# Designing a minibinder against an AsnC family transcriptional regulator

Target, an AsnC family transcriptional regulator: MTRHYLDSLDRKILKLIGENARIPFLEVARECEVSGAAIHQRIQKLTSLGVLKGSGFVIDPEKIGYETCAYVELYLKDPSTFDDVVEKLRQIPEVTECHFTTGGCDLFIKLYAKNNHHMLNIIHDQLQPLGLSRSETIVSLNVAIDRQLPIPSEEDATDDDDDESEDEMADKTEEGVGDDL

Starting minibinder: RRFSREERIARLARHLASDYGSVRDRIAGPRPSPDGRVTLYLRFDDREFDSEFVIIYEFESEEEFDRQVRRFAEQ

Backbone model:
């Protein structure tokens, strides 16, 4: 699999639209000193590569009635059910993130609930039936930081793979993760 | 008076267990930390699903802990 390279124009576009997703493309073109058509083509490229996953307004869950945020470690009785459990978790609208982790738990999820009672109902009525041996819920008091990653500059990227790369990065697949559980 | 806090925790745990008839046993133990936070661990065994679940609450202060436990238990 070939890693896709982002050039300096791509990075500048991502920085501008990441800071303001409603910025007009003509304004992006002006800032980048290229044509509007060039911006449109670059956006299509970035979207087709999956670099741009979409856009939407960021909404504060608490202000729309979700007073409780919690993180749940899930331990499966039968690890072979992993895919089925993930699909069932996808059907729970209060679950907003689901991660496969290398730690002790099988799945790590983030959920929002209207209140503590609603959270307990989700845990008991929707999570416990998934075939868990155990779950552990940590209730978040406050989200102190919630933001997007900065776009790395081309100068940072140039430090490790500029023009010395062959036509394909035969990347070293790292094999040692999770090898002995 | 400190025991009344323990009584409120016991009421909270019993209230949670009474909502789910298959749920037994709790482990409660607020532990203050040097930075003034309070952590409460509630452990439940659920016989319906042959499973356990643990809920960890962290509160920024003793006052917040008392307020939240009272709110939760009296809904």

All structures and binding outcomes described here were predicted by computation, not measured.

## Trial 1: Asp19Glu + Ser51Asn

In the starting binder, loop residue Asp19 hydrogen-bonded to and rested against target His117. Ser51, on the binder's third strand, hydrogen-bonded to target Gln128 and the backbone of Leu132 and Ser133.

Predicted binding was greatly reduced, and the starting design was kept. The variant could not be placed reliably on the target. Both substitutions lengthened a side chain, which may have displaced closely fitted hydrogen bonds.

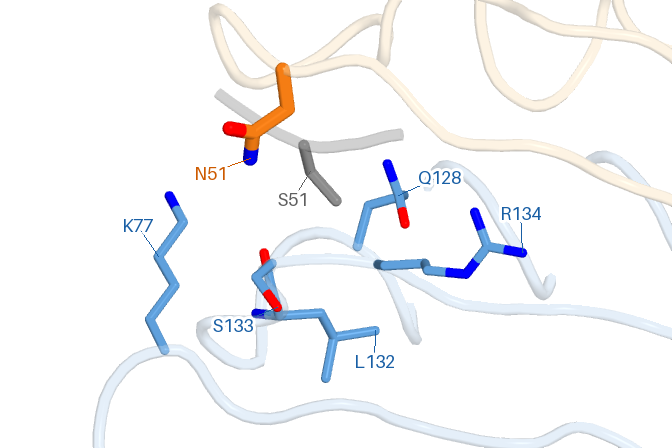
Ser51Asn overlaid on the earlier pose, with the old side chain gray, the new one orange, and target residues including Gln128, Leu132 and Ser133 blue. Here and below, any dashes link polar atoms that lie close in one sampled model; a bond that most other predictions lack is treated as absent in the text.

## Trial 2: Leu16Lys + Phe49Met + Phe59Asn + Arg71Val

Binder loop residue Phe49 lay against target Gln128 and Pro129, and its backbone hydrogen-bonded to Lys77. Binder Leu16, Phe59 and Arg71 only grazed target Leu120, Leu141 and Glu67, respectively.

The combination reduced predicted binding and was dropped. No dependable bound structure emerged. Polar groups beside two target leucines, or the loss of the ring against Pro129, could have been responsible.

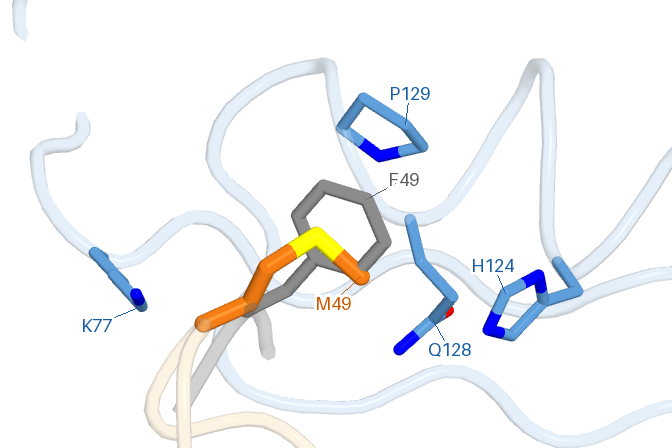
Phe49Met beside target Lys77, His124, Gln128 and Pro129.

## Trial 3: Leu12Phe + Val54Thr + Gln68Tyr

Leu12 and Gln68, in the binder's first and second helices, had no lasting target contacts. Val54, on its third strand, paired backbone to backbone with target Ser135 and Thr137 and touched Glu136.

Predicted binding improved, making this the best design so far. Phe12 packed against target Asn116, while Tyr68 hydrogen-bonded to that residue and lay against Leu141. Thr54 preserved the strand pairing, and binder Tyr20 gained a hydrogen bond to target Asp125 while losing those to the target backbone. The new rings probably helped by drawing the helices into the interface, though neither was tested alone.

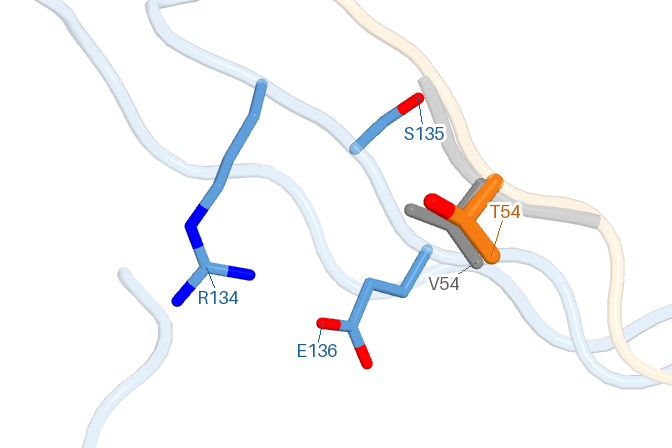
Val54Thr beside target Arg134, Ser135 and Glu136.

## Trial 4: Asp19Pro + Ser51Glu + Tyr57Glu + Phe72Gln

Binder Asp19 and Ser51 hydrogen-bonded to target His117 and Gln128, respectively. Third-strand Tyr57 hydrogen-bonded to target Asn116 and packed against it and Val139, while binder Phe72 brushed Asn116.

Predicted binding fell sharply, and the substitutions were discarded. With no reliable complex to inspect, one plausible cause was the exchange of aromatic packing and a small hydroxyl for two charges that would be costly to bury.

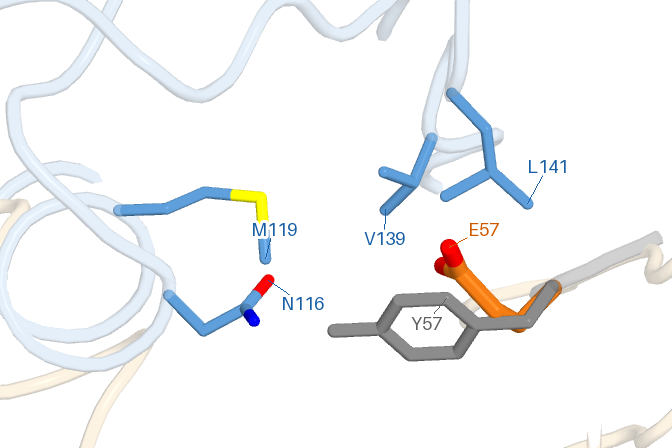
Tyr57Glu overlaid on the earlier pose, near target Asn116, Met119, Val139 and Leu141.

## Trial 5: Tyr20Thr + Glu52Ser + Ile55Thr + Arg71Lys

Binder Tyr20 spanned Leu120, Asn121, His124 and Asp125 on the target helix. On the binder's third strand, Glu52 paired with the backbone of target Ser135, and Ile55 nestled against Met119, Ile123 and Thr137. Binder Arg71 scarcely reached target Glu67.

This set was also rejected, with predicted binding strongly reduced and no clear bound arrangement. Threonine was probably too small to replace the tyrosine ring and too polar for the isoleucine's largely hydrophobic site.

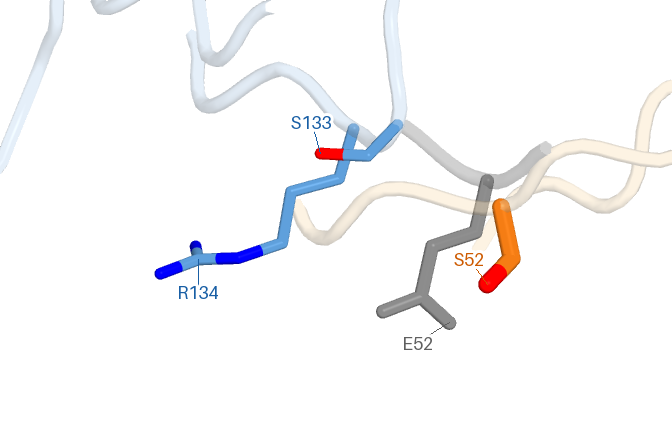
Glu52Ser overlaid on the earlier pose, near target Ser133 and Arg134.

## Trial 6: Glu48Ile + Arg71Lys

Glu48, in a binder loop, hydrogen-bonded to target His124. Arg71, in the binder's second helix, made only glancing contact with target Glu67.

Predicted binding was reduced, so the trial 3 design stayed. Neither new residue held a target contact, and binder Tyr20 lost its hold on target Asp125. Isoleucine's inability to hydrogen-bond through its side chain was the likeliest cause, although a cost from Lys71 could not be excluded.

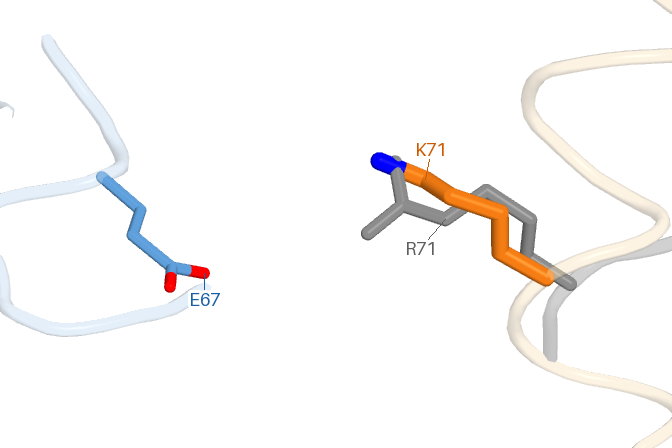
Arg71Lys with target Glu67.

## Trial 7: His15Lys + Ile56Thr

His15, in the binder's first helix, lightly touched target His117. Binder Ile56 formed backbone hydrogen bonds with target Thr137 and Val139 and leaned on Ile138.

Predicted binding was essentially unchanged, and the pair was not adopted. Both new residues reproduced the old contacts. Threonine branches at the beta carbon as isoleucine does, which likely let it maintain the strand.

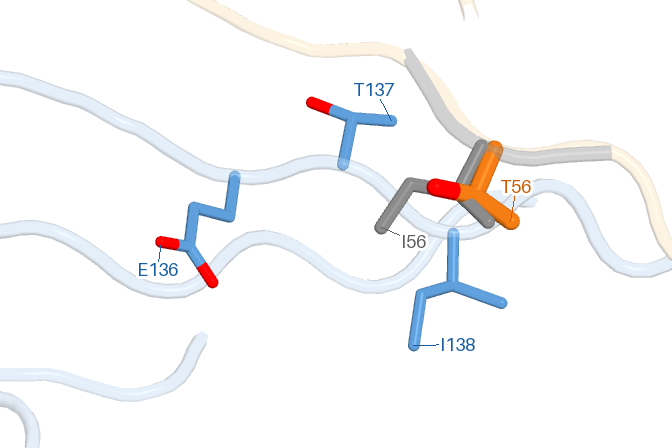
Ile56Thr beside target Glu136, Thr137 and Ile138.

## Trial 8: Phe12Tyr + Ser22Arg + Asp46Gln + Ser51Asp

Binder Phe12 rested on target Asn116, and binder Ser22 skimmed His124. Asp46, on the binder's second strand, hydrogen-bonded to target His124 and Gln128, sharing the latter with Ser51.

A large reduction in predicted binding ruled the variant out. Its position on the target was uncertain, but changing two partners of Gln128 together may have disrupted the local hydrogen bonding.

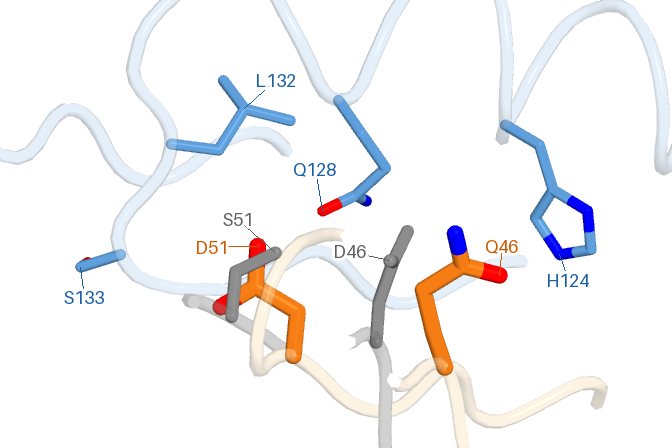
Asp46Gln + Ser51Asp near target His124, Gln128, Leu132 and Ser133.

## Trial 9: Ser51Val + Glu52Thr + Tyr57Ala + Phe59Ile

All four positions lay on the binder's third strand. Ser51 bonded to target Gln128, Glu52 paired with target Ser135, Tyr57 contacted target Asn116 and Val139, and Phe59 covered target Leu141.

Predicted binding was much reduced, and nothing was carried forward. No trustworthy complex was obtained. Removing two rings, particularly by cutting Tyr57 back to alanine, plausibly left that end of the strand poorly packed.

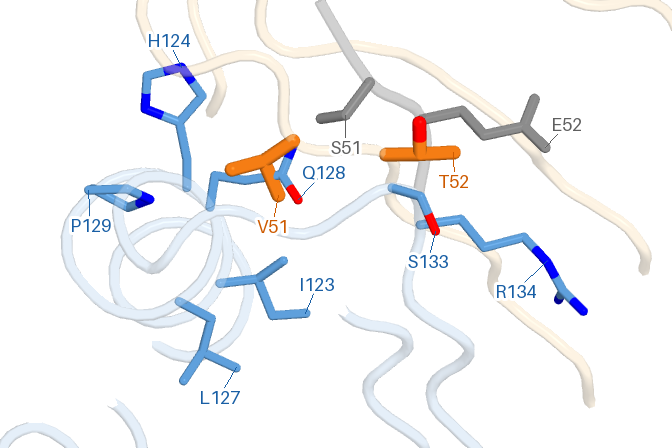
Ser51Val + Glu52Thr overlaid on the earlier pose, near target residues including Gln128, Ser133 and Arg134.

## Trial 10: Gly21Pro + Phe49Tyr + Ser51Val + Ile56Thr

Binder loop residue Gly21 had no stable target contact, while Phe49 packed against target His124, Gln128 and Pro129 and bonded through its backbone to Lys77. Ser51 hydrogen-bonded to target Gln128, and Ile56 paired with the target strand beside Ile138.

Together the substitutions improved predicted binding and gave a new best design so far. Val51 traded a hydrogen bond for packing against target Gln128, Leu132 and Arg134. Tyr49 kept the ring contacts without the Lys77 bond, Thr56 kept the pairing, and Pro21 stayed clear of the target.

Valine's packing or a loop stiffened by proline may have supplied the gain. Since Ser51Val was also in trial 9, that loss probably came from its companions.

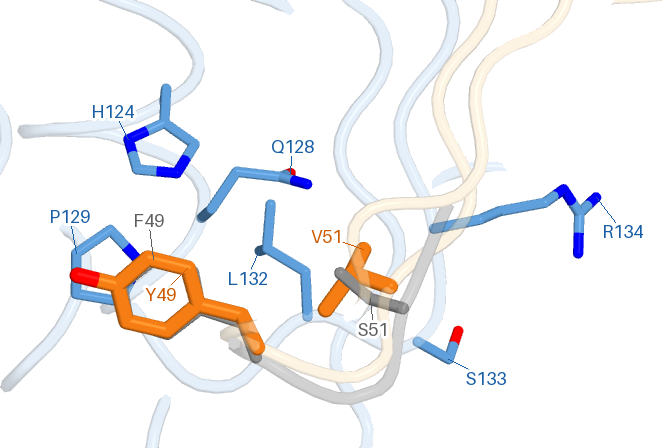
Phe49Tyr + Ser51Val among target residues including His124, Gln128, Pro129 and Leu132.

## Trial 11: Asp46Gln + Glu48Leu

These two acidic binder residues made hydrogen bonds, Asp46 to target Gln128 and Glu48 to target His124.

Replacing them greatly reduced predicted binding, so both were retained. The variant had no well-defined bound position. As in trial 6, a hydrophobic residue at 48 could not supply the bond to His124, and changing Asp46 may have added to the cost.

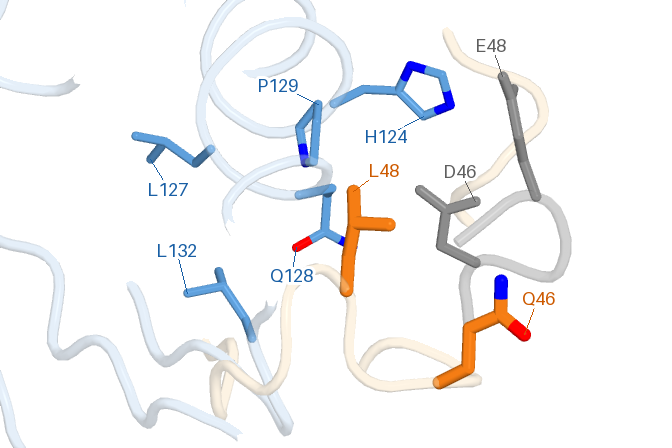
Asp46Gln + Glu48Leu overlaid on the earlier pose, near target residues including His124 and Gln128.

## Trial 12: Ser22Asn + Glu48Leu + Phe53Thr

Binder Ser22 grazed target His124, to which Glu48 hydrogen-bonded. Phe53, on the binder's third strand, sat against target Leu120, Ile123 and Ser135.

Predicted binding dropped steeply, leaving the trial 10 design in place. Asn22 and Leu48 made no persistent contacts. Thr53 hydrogen-bonded to target Gln128 and Ser135, but these bonds apparently could not repay the loss of hydrophobic packing and of the Glu48 bond.

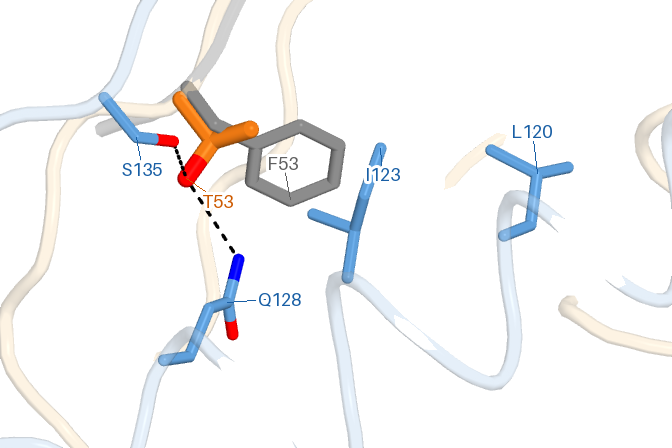
Phe53Thr with target Leu120, Ile123, Gln128 and Ser135.

## Trial 13: His15Lys + Val23Ile

Binder His15 only just reached target His117. Val23, on the binder's first strand, was similarly marginal against target His124.

Predicted binding improved, and this became the best design so far. Ile23 packed against His124, while Lys15 had no regular contact. Binder Leu16 also settled against target Leu120, and binder Asp46 lost its bond to Gln128. Because His15Lys had been part of a neutral pair in trial 7, isoleucine's extra reach was the likelier explanation.

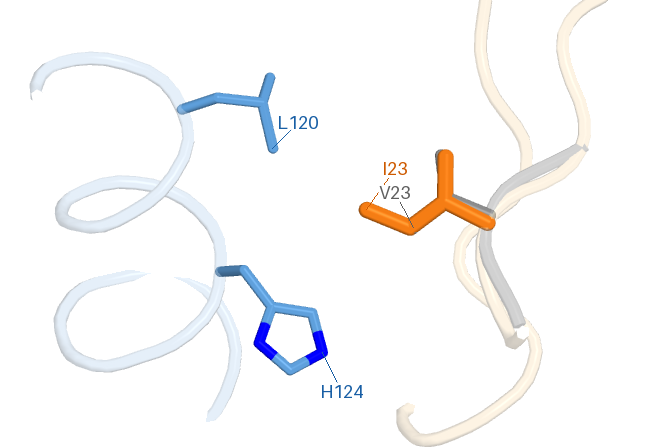
Val23Ile beside target Leu120 and His124.

## Trial 14: Ser4Thr + Tyr20Val + Asp66Glu

Binder Ser4 and Asp66 had no sustained target contacts. Tyr20 lay across the target helix from Leu120 to Asp125, hydrogen-bonding to Asn121 and Asp125.

The variant showed greatly reduced predicted binding and was set aside. No reliable structure of the complex resulted. Suspicion fell on Tyr20Val, since valine, like threonine in trial 5, lacked the ring and the reach to span this site.

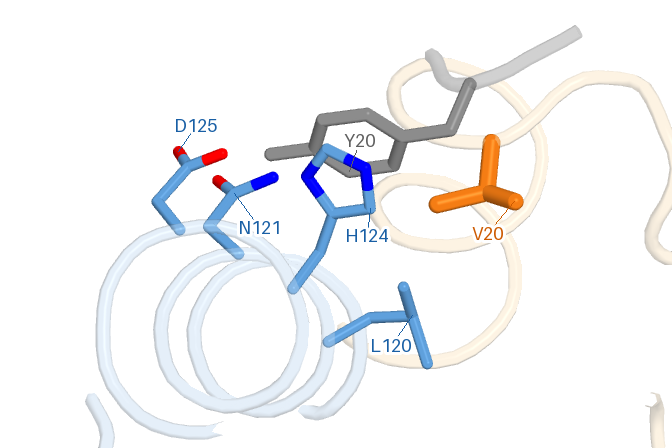
Tyr20Val overlaid on the earlier pose, near target Leu120, Asn121, His124 and Asp125.

## Trial 15: Arg1Gly + Ala73Leu

Neither Arg1, at the binder's amino terminus, nor Ala73, in its second helix, touched the target consistently.

Predicted binding improved, and both substitutions were kept. The new residues made no stable target contacts either, so the interface did not explain the gain.

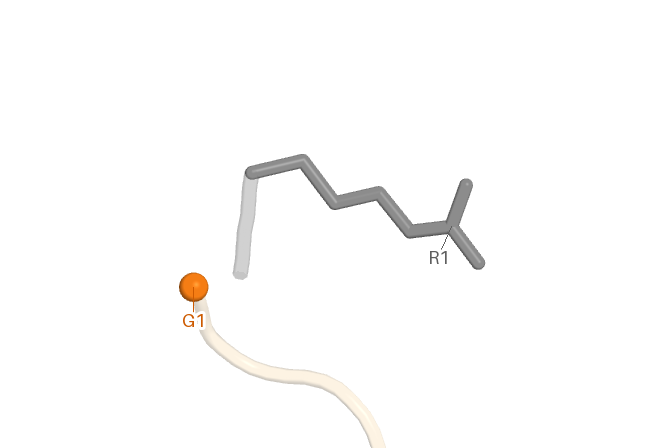
Arg1Gly with the old binder overlaid on the new pose and no target residue close enough to draw.

## What the predictions favored

The trial 15 design was the best overall, with predicted binding greatly improved over the start.

Final minibinder: GRFSREERIARFARKLASDYPSIRDRIAGPRPSPDGRVTLYLRFDDREYDVEFTITYEFESEEEFDRYVRRFLEQ

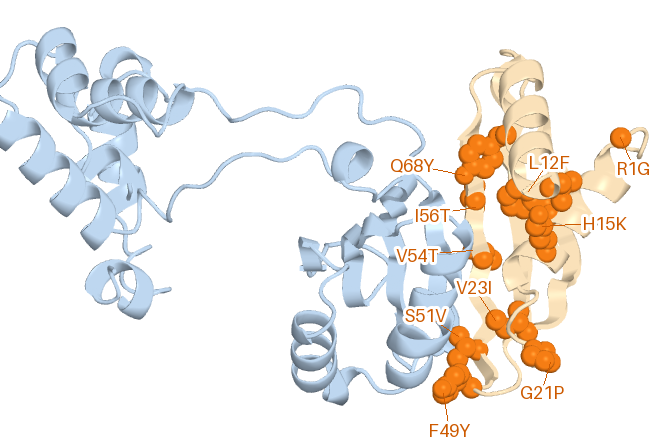
The final complex, with the target pale blue, the binder pale orange and side chains that differ from the start as orange spheres.

The predictions favored a binder strand whose residues 52, 54 and 56 paired with the backbone of target Ser135, Thr137 and Val139. Threonine was acceptable at 54 and 56. The alternating binder positions supplied packing: compact Val51 near target Leu132, hydrophobic Phe53 and Ile55 over target Met119, Leu120 and Ile123, and aromatic Tyr57 and Phe59 toward target Asn116, Val139 and Leu141.

Along the target's helical face, the preferred binder had Tyr20 reaching Asn121 and Asp125, Ile23 packing against His124, Glu48 hydrogen-bonding to that histidine, and a ring at 49 against Pro129. Binder Leu16, Tyr68 and Phe72 extended the interface around target Asn116.

The predictions disfavored variants with short side chains at binder position 20, hydrophobic ones at 48, glutamine at 46, asparagine or acids at 51, threonine at 53 or 55, or no ring at 57. Every trial combined substitutions, so each of these preferences remained an inference.